Nanobody design against GTP cyclohydrolase 1 type 2

The target was GTP cyclohydrolase 1 type 2 from Gammaproteobacteria.

Target sequence: MEFKLEIYAPASEVIAIRDALNSAGAGVVGNYDSVISIVKISGFWRPNSKAQPVTGSKGEINFGEEVRIDVRCKKERVQAALDAVRAVHPYEEPAINILPLYNHEFN

Starting nanobody, numbered sequentially: QVQLVESGGGLVQPGGSLRLSCAASRSLSSFYATGWYRQAPGKERESVASHNRNSGPKYADSVKGRFTISRDNAKNTVYLQMNSLKPEDTAVYYCTTELGFGHGASWGQGTQVTVSS

Predicted starting complex, target first:
């Protein structure tokens, strides 16, 4: 059974995350390794009253860009892939979606 | 994880200059914002200088014209050039970075700046 991992990160971190995923056996498709897809993301966030934003303004809506890195991973490699990504990821709690794939059930 | 290491603090006479450095463990392009805060004894931390991707540098009124924030992307380093230093600039200076998308800010350990005769 395979999974899709969706890893959100700054675009500058893509190569480090690709290599971490590959070291854990994620992104192997047939005779190819290091197979990832990159999706550009734009988004908003607003610091609450307890945040200390670097720009000094609480309550302002911020806008920014990052990427979503998509990778296929066999079930037995998923935990190793997550651990490897978290070891290199700049975020303490990166957003990572873990989605089961049912492609094997259909031809 | 982001690591930030400040350097360049020290003792300086009034009217003197210092340049603070903050080496980041990540590319500066990974951050939505970078900046400097300071905290004098018995006072709250205050923003001194900051920069984000959407706007140019911002400075506290008390340092405008004397302090300049800058960066060297090749070295992953943020700078604070402090000129015409005054005794009221005495504080621990902290480098800060904000990742964006709700992932908060990282802080260095701080570097002491003391302005006295």
């Amino acid at each position: 059974m395979e999974f899709k991992l969706e890893i959100y990160a700054p675009a500058s971190e893509v190569i480090a995350i690709r290599d971490a995923l590959n070291s854990a056996g994620a992104g192997v498709v047939g005779n190819y390794d290091s197979v990832i897809s990159i999706v550009k993301i734009s988004g908003f966030w607003r610091p609450n009253s307890k945040a200390q934003p670097v720009t000094g303004s609480k309550g302002e809506i911020n806008f920014g860009e990052e990427v979503r890195i998509d990778v296929r991973c066999k079930k037995e490699r998923v935990q190793a892939a997550l651990d490897a990504v978290r070891a290199v990821h700049p975020y303490e709690e990166p957003a990572i979606n873990i989605l089961p794939l049912y492609n094997h059930e259909f031809n | 994880q982001v690591q930030l290491v400040e350097s360049g603090g020290g003792l300086v006479q009034p009217g003197g200059s210092l340049r603070l450095s903050c080496a980041a463990s990540r590319s500066l392009s990974s951050f939505y914002a970078t900046g400097w805060y300071r905290q004098a004894p018995g006072k709250e931390r205050e923003s001194v200088a900051s920069h984000n991707r959407n706007s140019g540098p911002k400075y506290a009124d008390s340092v405008k014209g004397r302090f300049t924030i800058s960066r060297d992307n090749a070295k992953n380093t943020v700078y604070l050039q402090m000129n015409s230093l005054k005794p009221e600039d005495t504080a621990v200076y902290y480098c800060t970075t904000e990742l964006g998308f709700g992932h908060g800010a990282s802080w260095g350990q701080g570097t002491q700046v003391t302005v006295s005769s």

All structures and binding outcomes described here were computed rather than measured.

The first variant changed binder leucine 99 to phenylalanine in CDR3. The starting design had no reliable pose, so the leucine's contacts were unknown. Predicted affinity increased greatly, and this variant became the template. Phe99 packed against target Pro10, Pro90 and Tyr91, whose rings probably offered a good seat for a flat, nonpolar side chain.

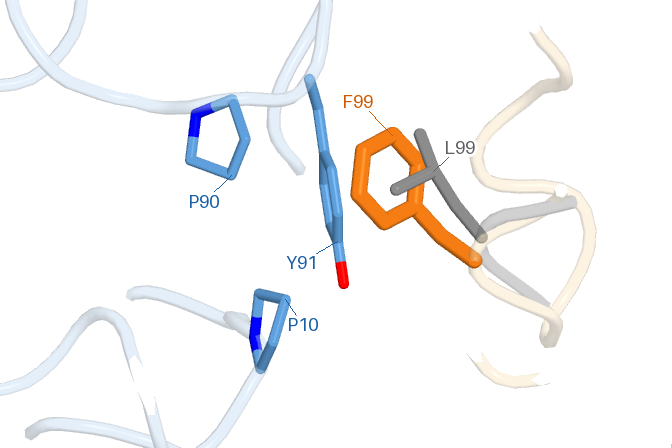
Leucine 99 to phenylalanine near target Pro10, Pro90 and Tyr91, with the old side chain gray, the new one orange and target residues blue. These views use one predicted model apiece and draw its polar contacts as dashes; some don't hold up in repeat predictions, and the text doesn't count them.

Next came threonine 34 to methionine, asparagine 52 to threonine and histidine 103 to arginine. Binder Thr34 and Asn52 had only grazed target Val54 and Thr55, respectively, while His103 had hydrogen-bonded to target Glu66 and packed on Tyr91. Predicted binding was stronger, and all three substitutions entered the template. Met34 and Thr52 remained peripheral, whereas Arg103 formed a salt bridge with Glu66 and lay against target Tyr8 and Tyr91. Binder Lys58 also gained a hydrogen bond to the target Thr55 backbone. The charge pairing was a plausible cause, though no substitution was tested alone here.

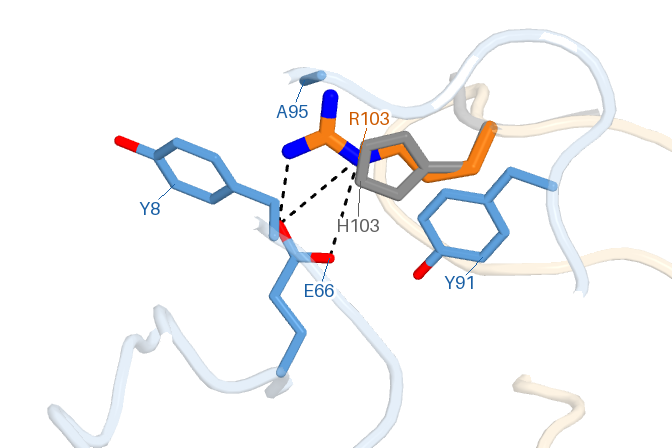
Histidine 103 to arginine near target Tyr8, Glu66, Tyr91 and Ala95.

Changing glycine 100 to proline altered a CDR3 residue that had scarcely reached target Trp45. The result was a predicted gain, and the proline was carried forward. Its ring packed on the tryptophan and may also have stiffened the loop in a useful shape.

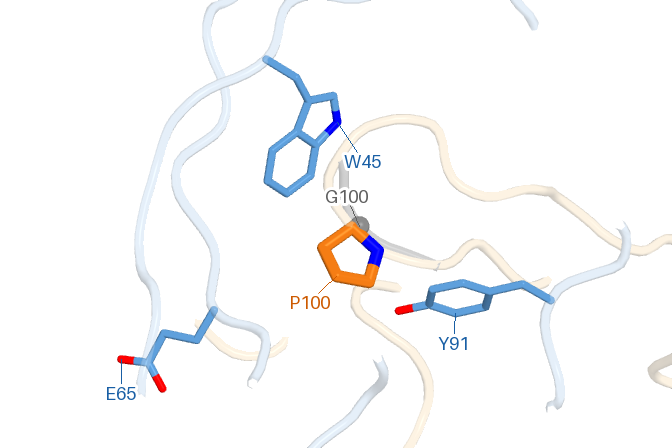
Glycine 100 to proline near target Trp45, Glu65 and Tyr91.

In CDR1, tyrosine 32 to glutamine replaced a ring that had rested on target Trp45 and Asn62. This variant was a poorer predicted binder and was dropped. Gln32 still touched Trp45 and hydrogen-bonded to the target Phe63 backbone, but that bond apparently did not make up for the aromatic surface.

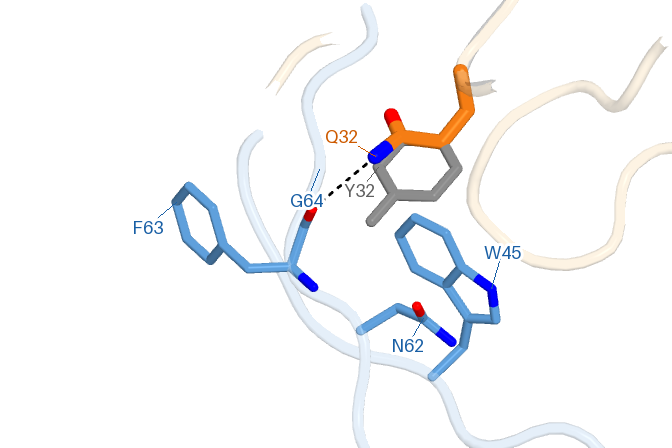
Tyrosine 32 to glutamine near target Trp45, Asn62, Phe63 and Gly64.

Arginine 26 to asparagine followed, also in CDR1. The arginine had formed a salt bridge with target Glu13, hydrogen-bonded to the Val88 backbone and packed on Pro90. Predicted affinity was about the same, and the template stayed. Asn26 only brushed Pro90, and binder Ser30 lost hydrogen bonds to target Ser12 and Glu13. These polar contacts may have been worth little more than the contacts with water they replaced.

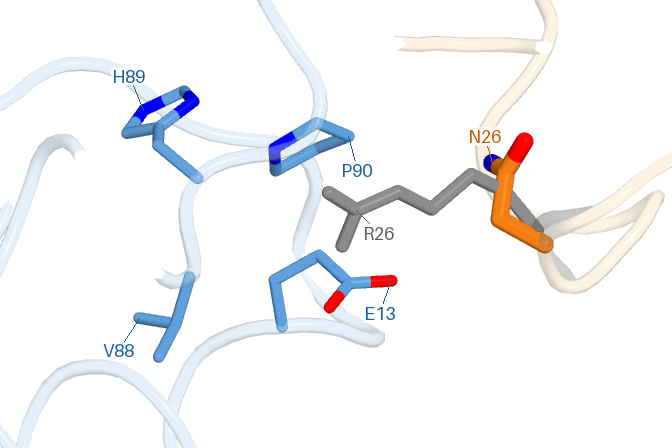
Arginine 26 to asparagine near target Glu13, Val88, His89 and Pro90.

Another variant combined lysine 58 to histidine, threonine 97 to isoleucine and phenylalanine 101 to tyrosine. Binder Lys58 had hydrogen-bonded to target Ser57 and the Thr55 backbone, and Thr97 had grazed target Val54. Phe101 had lain across target Gly43, Trp45, Gly64, Glu65 and Glu66. Predicted affinity decreased, so none was kept. His58 made no lasting contact and Ile97 stayed marginal. Tyr101 hydrogen-bonded to the backbones of both glycines but no longer packed on Gly64 or Glu65. Either the lost lysine bonds or the altered ring packing could have been responsible.

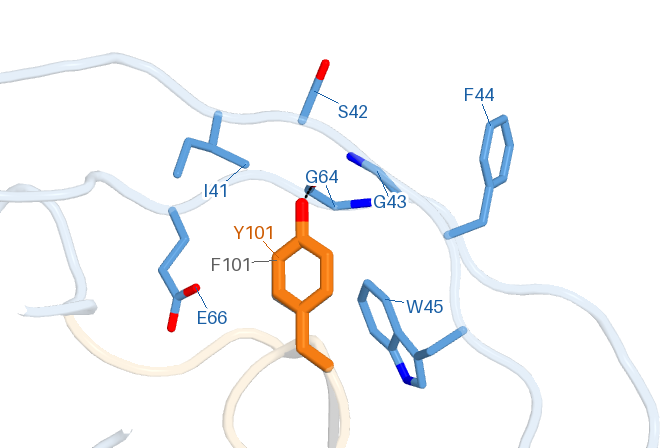
Phenylalanine 101 to tyrosine near target Gly43, Trp45, Gly64 and Glu66.

Tyrosine 32 to histidine, phenylalanine 101 to asparagine and arginine 103 to leucine were then made together. Both original rings had packed on target Trp45, and the arginine had paired with target Glu66. A large predicted loss followed, and the variant was discarded. No reliable pose emerged, so new contacts could not be read. Removing nonpolar surface and a salt bridge at once was a likely cause.

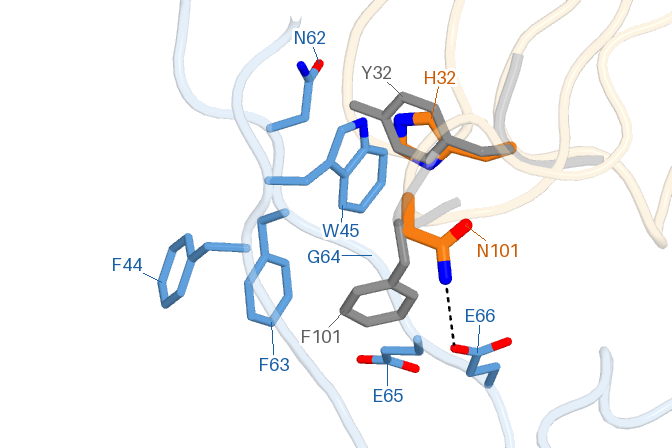
Phenylalanine 101 to asparagine and tyrosine 32 to histidine near target Trp45, Asn62, Gly64 and Glu66.

Glycine 102 to valine changed another CDR3 residue at the edge of target Trp45. Predicted binding was weaker, and the glycine was retained. Val102 did pack on the tryptophan, so the contacts did not explain the result. The loop may have needed a backbone conformation that glycine adopts more easily.

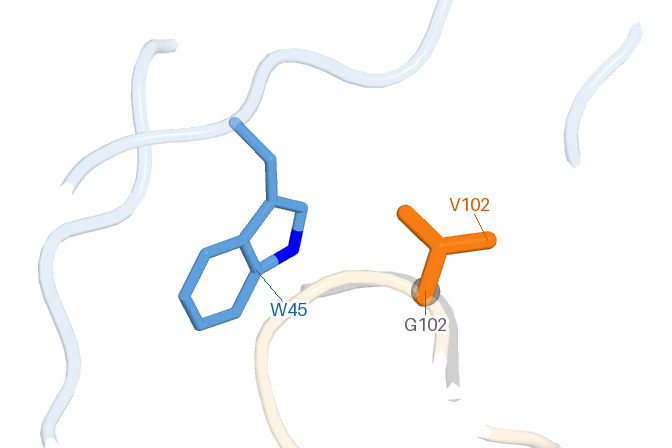
Glycine 102 to valine near target Trp45.

The next variant carried serine 30 to glycine, lysine 58 to tyrosine and glutamate 98 to leucine. Binder Ser30 had packed on target Pro10 and hydrogen-bonded to Ser12 and Glu13. Lys58 had bonded to target Thr55 and Ser57, and Glu98 had packed on target Val54 and bonded to its backbone. It was a much poorer predicted binder and was set aside. Gly30 hardly reached Pro10, while Tyr58 packed on target Gly56 and Leu98 on Pro53 and Val54. Binder Ser47 also lost its hydrogen bonds to the backbone of target Val54 and Thr55. Greasy contacts seemed a poor exchange for bonds to this loop, although the three effects could not be separated.

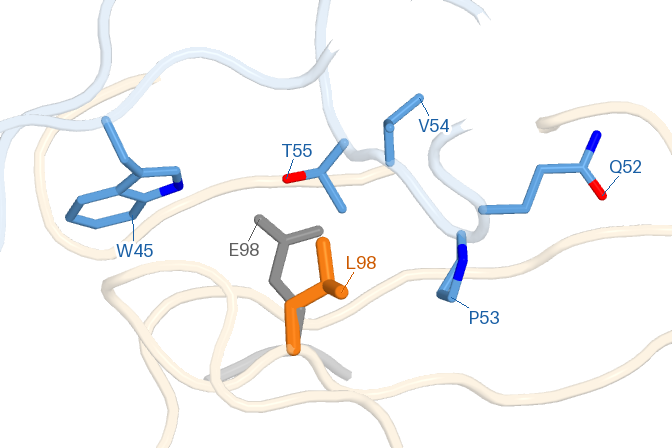
Glutamate 98 to leucine near target Trp45, Pro53, Val54 and Thr55.

Phenylalanine 99 to histidine revisited the ring seated on target Pro10, Pro90 and Tyr91. Predicted affinity decreased sharply, and the phenylalanine stayed. His99 touched only Tyr91, and binder Tyr37 and Ser47 lost contacts with the target loop around Val54. The smaller, more polar ring probably could not hold the prolines, letting the whole nanobody shift.

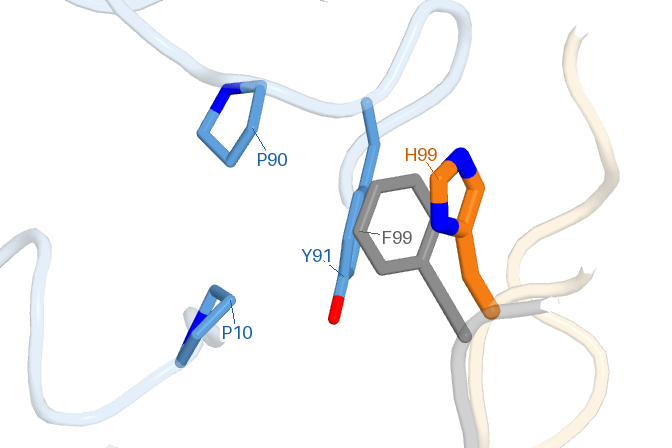
Phenylalanine 99 to histidine near target Pro10, Pro90 and Tyr91.

Serine 30 to aspartate, tyrosine 32 to valine and phenylalanine 99 to serine were tried together. In the template, Ser30 had contacted target Pro10, Ser12 and Glu13, Tyr32 had contacted Trp45 and Asn62, and Phe99 had occupied the proline patch. The outcome was a predicted loss, and the template stood. Val32 kept only Trp45 and Ser99 only Tyr91. Asp30 sat near the like-charged Glu13 but reached target Pro90 and Tyr91, while the binder's N-terminus gained backbone bonds to target His89 and Pro90. These additions may explain why the loss was smaller than with His99 alone.

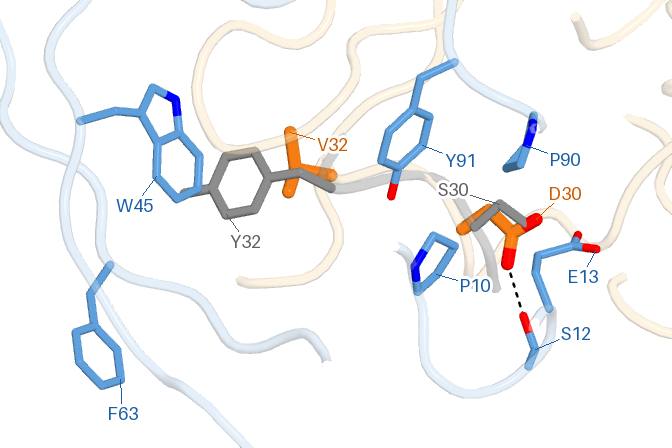
Serine 30 to aspartate and tyrosine 32 to valine near target Pro10, Ser12, Glu13 and Trp45.

Arginine 103 to leucine was then tested by itself. The arginine had paired with target Glu66 and packed on Tyr91. Predicted binding was far weaker, and the substitution was rejected. Leu103 kept the Tyr91 contact but offered nothing to the carboxylate. Since the original histidine had also bonded to Glu66, this position appeared to need a polar partner for that acid, probably best a positively charged one.

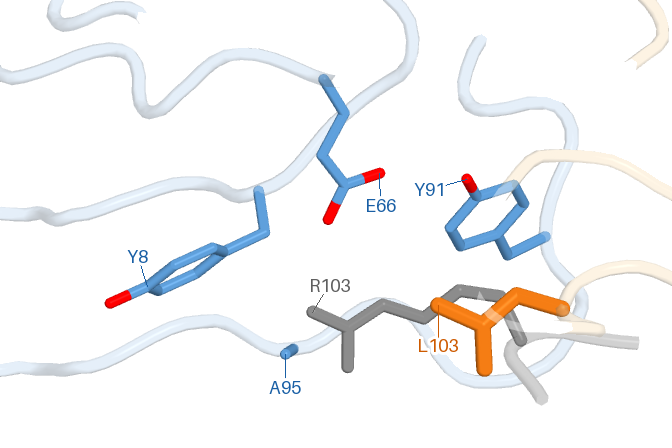
Arginine 103 to leucine near target Tyr8, Glu66, Tyr91 and Ala95.

At the end of CDR1, glycine 35 to arginine replaced a residue in faint contact with target Val54. Predicted affinity decreased greatly, and the template was unchanged. Arg35 merely skimmed target Val54 and Gly56. Binder Ala33 lost its packing on Val54, and Tyr37 and Ser47 lost bonds to that loop's backbone. The long side chain probably took up space the loop needed.

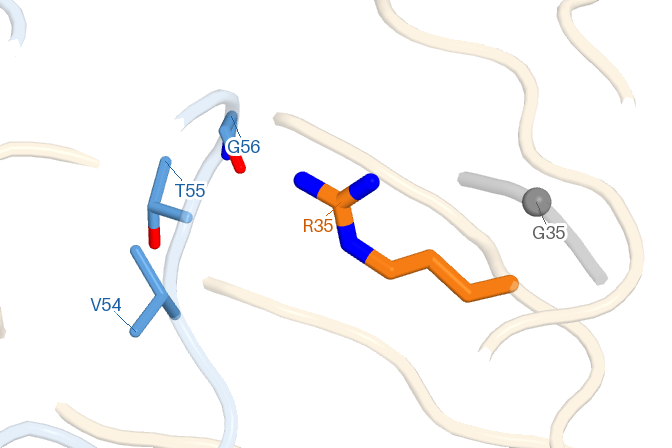
Glycine 35 to arginine near target Val54, Thr55 and Gly56.

In CDR2, asparagine 54 to valine changed a binder residue that had hydrogen-bonded to the target Phe63 backbone. Predicted binding was essentially unchanged, and the asparagine was kept. The valine scarcely reached Phe63, which suggested that the bond had contributed little.

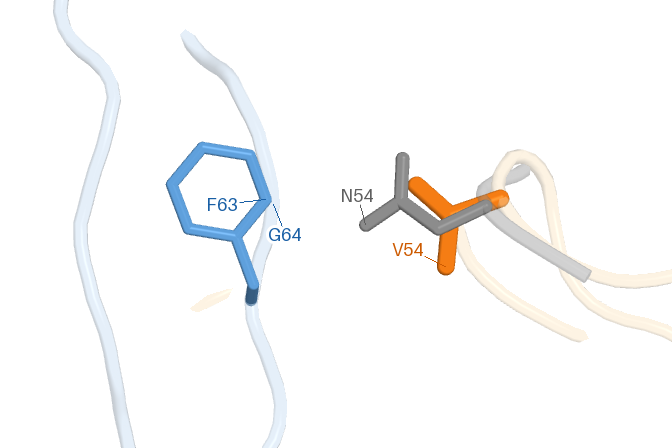
Asparagine 54 to valine near target Phe63 and Gly64.

Phenylalanine 101 to leucine altered the side chain spanning the target strands at Gly43, Trp45 and Gly64 through Glu66. Neither a clear predicted gain nor a loss resulted, so the template remained. Leu101 still packed on Gly43, Trp45 and Glu66, and binder Pro100 picked up target Glu65. Nonpolar bulk therefore seemed sufficient here, without an aromatic ring.

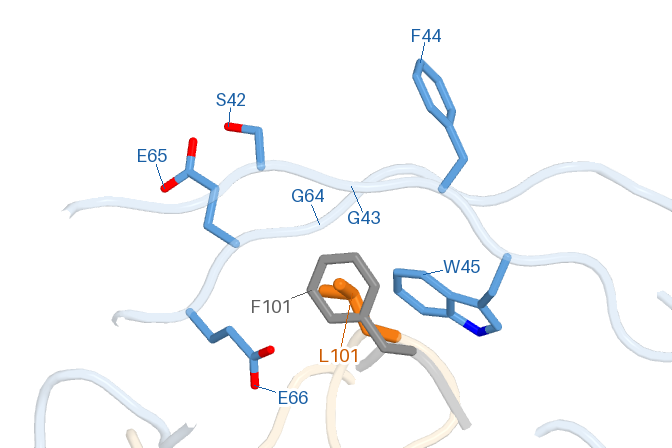
Phenylalanine 101 to leucine near target Gly43, Trp45, Gly64, Glu65 and Glu66.

Glycine 35 to tyrosine returned to the position that had grazed target Val54. This variant was a far poorer predicted binder and was not kept. Tyr35 packed on target Pro53 and Val54 and hydrogen-bonded to Val54 and Thr55, but binder Ala33, Tyr37 and Ser47 lost contacts with Val54. As with arginine, added bulk seemed to displace the loop, however well the new side chain touched it.

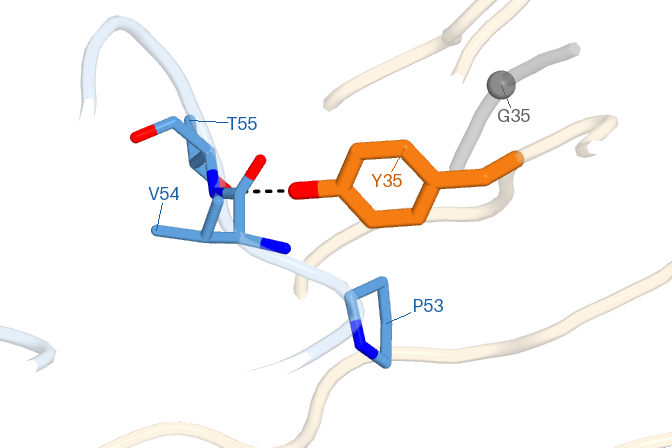
Glycine 35 to tyrosine near target Pro53, Val54 and Thr55.

The best design overall carried Met34, Thr52, Phe99, Pro100 and Arg103. It was a far better predicted binder than the start, with a moderately confident modelled interface.

Final sequence: QVQLVESGGGLVQPGGSLRLSCAASRSLSSFYAMGWYRQAPGKERESVASHTRNSGPKYADSVKGRFTISRDNAKNTVYLQMNSLKPEDTAVYYCTTEFPFGRGASWGQGTQVTVSS

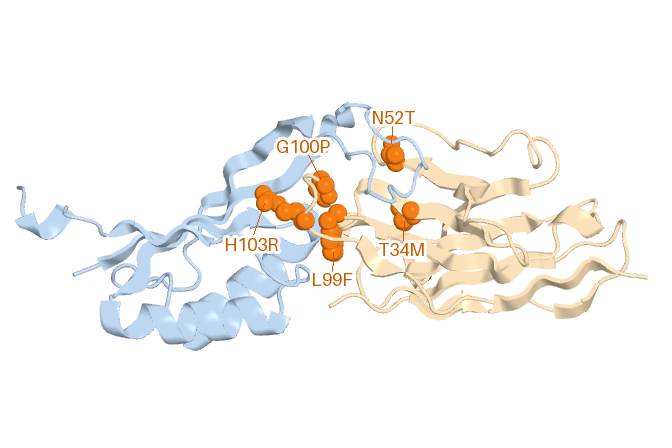
The final complex, with the target pale blue, the binder pale orange and side chains that differ from the start as orange spheres.

The predictions favored a binder anchored through CDR3: phenylalanine at 99 on target Pro10, Pro90 and Tyr91, proline at 100 on Trp45, a nonpolar phenylalanine or leucine at 101 across the strands, and arginine at 103 opposite Glu66. Tyrosine at binder position 32 was preferred beside target Trp45. The target loop from Pro53 to Ser57 appeared to need the room left by binder Gly35, with Ala33, Tyr37, Ser47, Lys58 and Glu98 supplying packing and backbone hydrogen bonds around it. Binder positions 26 and 54 each tolerated a substitution. The predictions argued against bulky residues at 35, valine in place of Gly102, smaller polar residues at 32 or 99, and a purely nonpolar side chain facing target Glu66.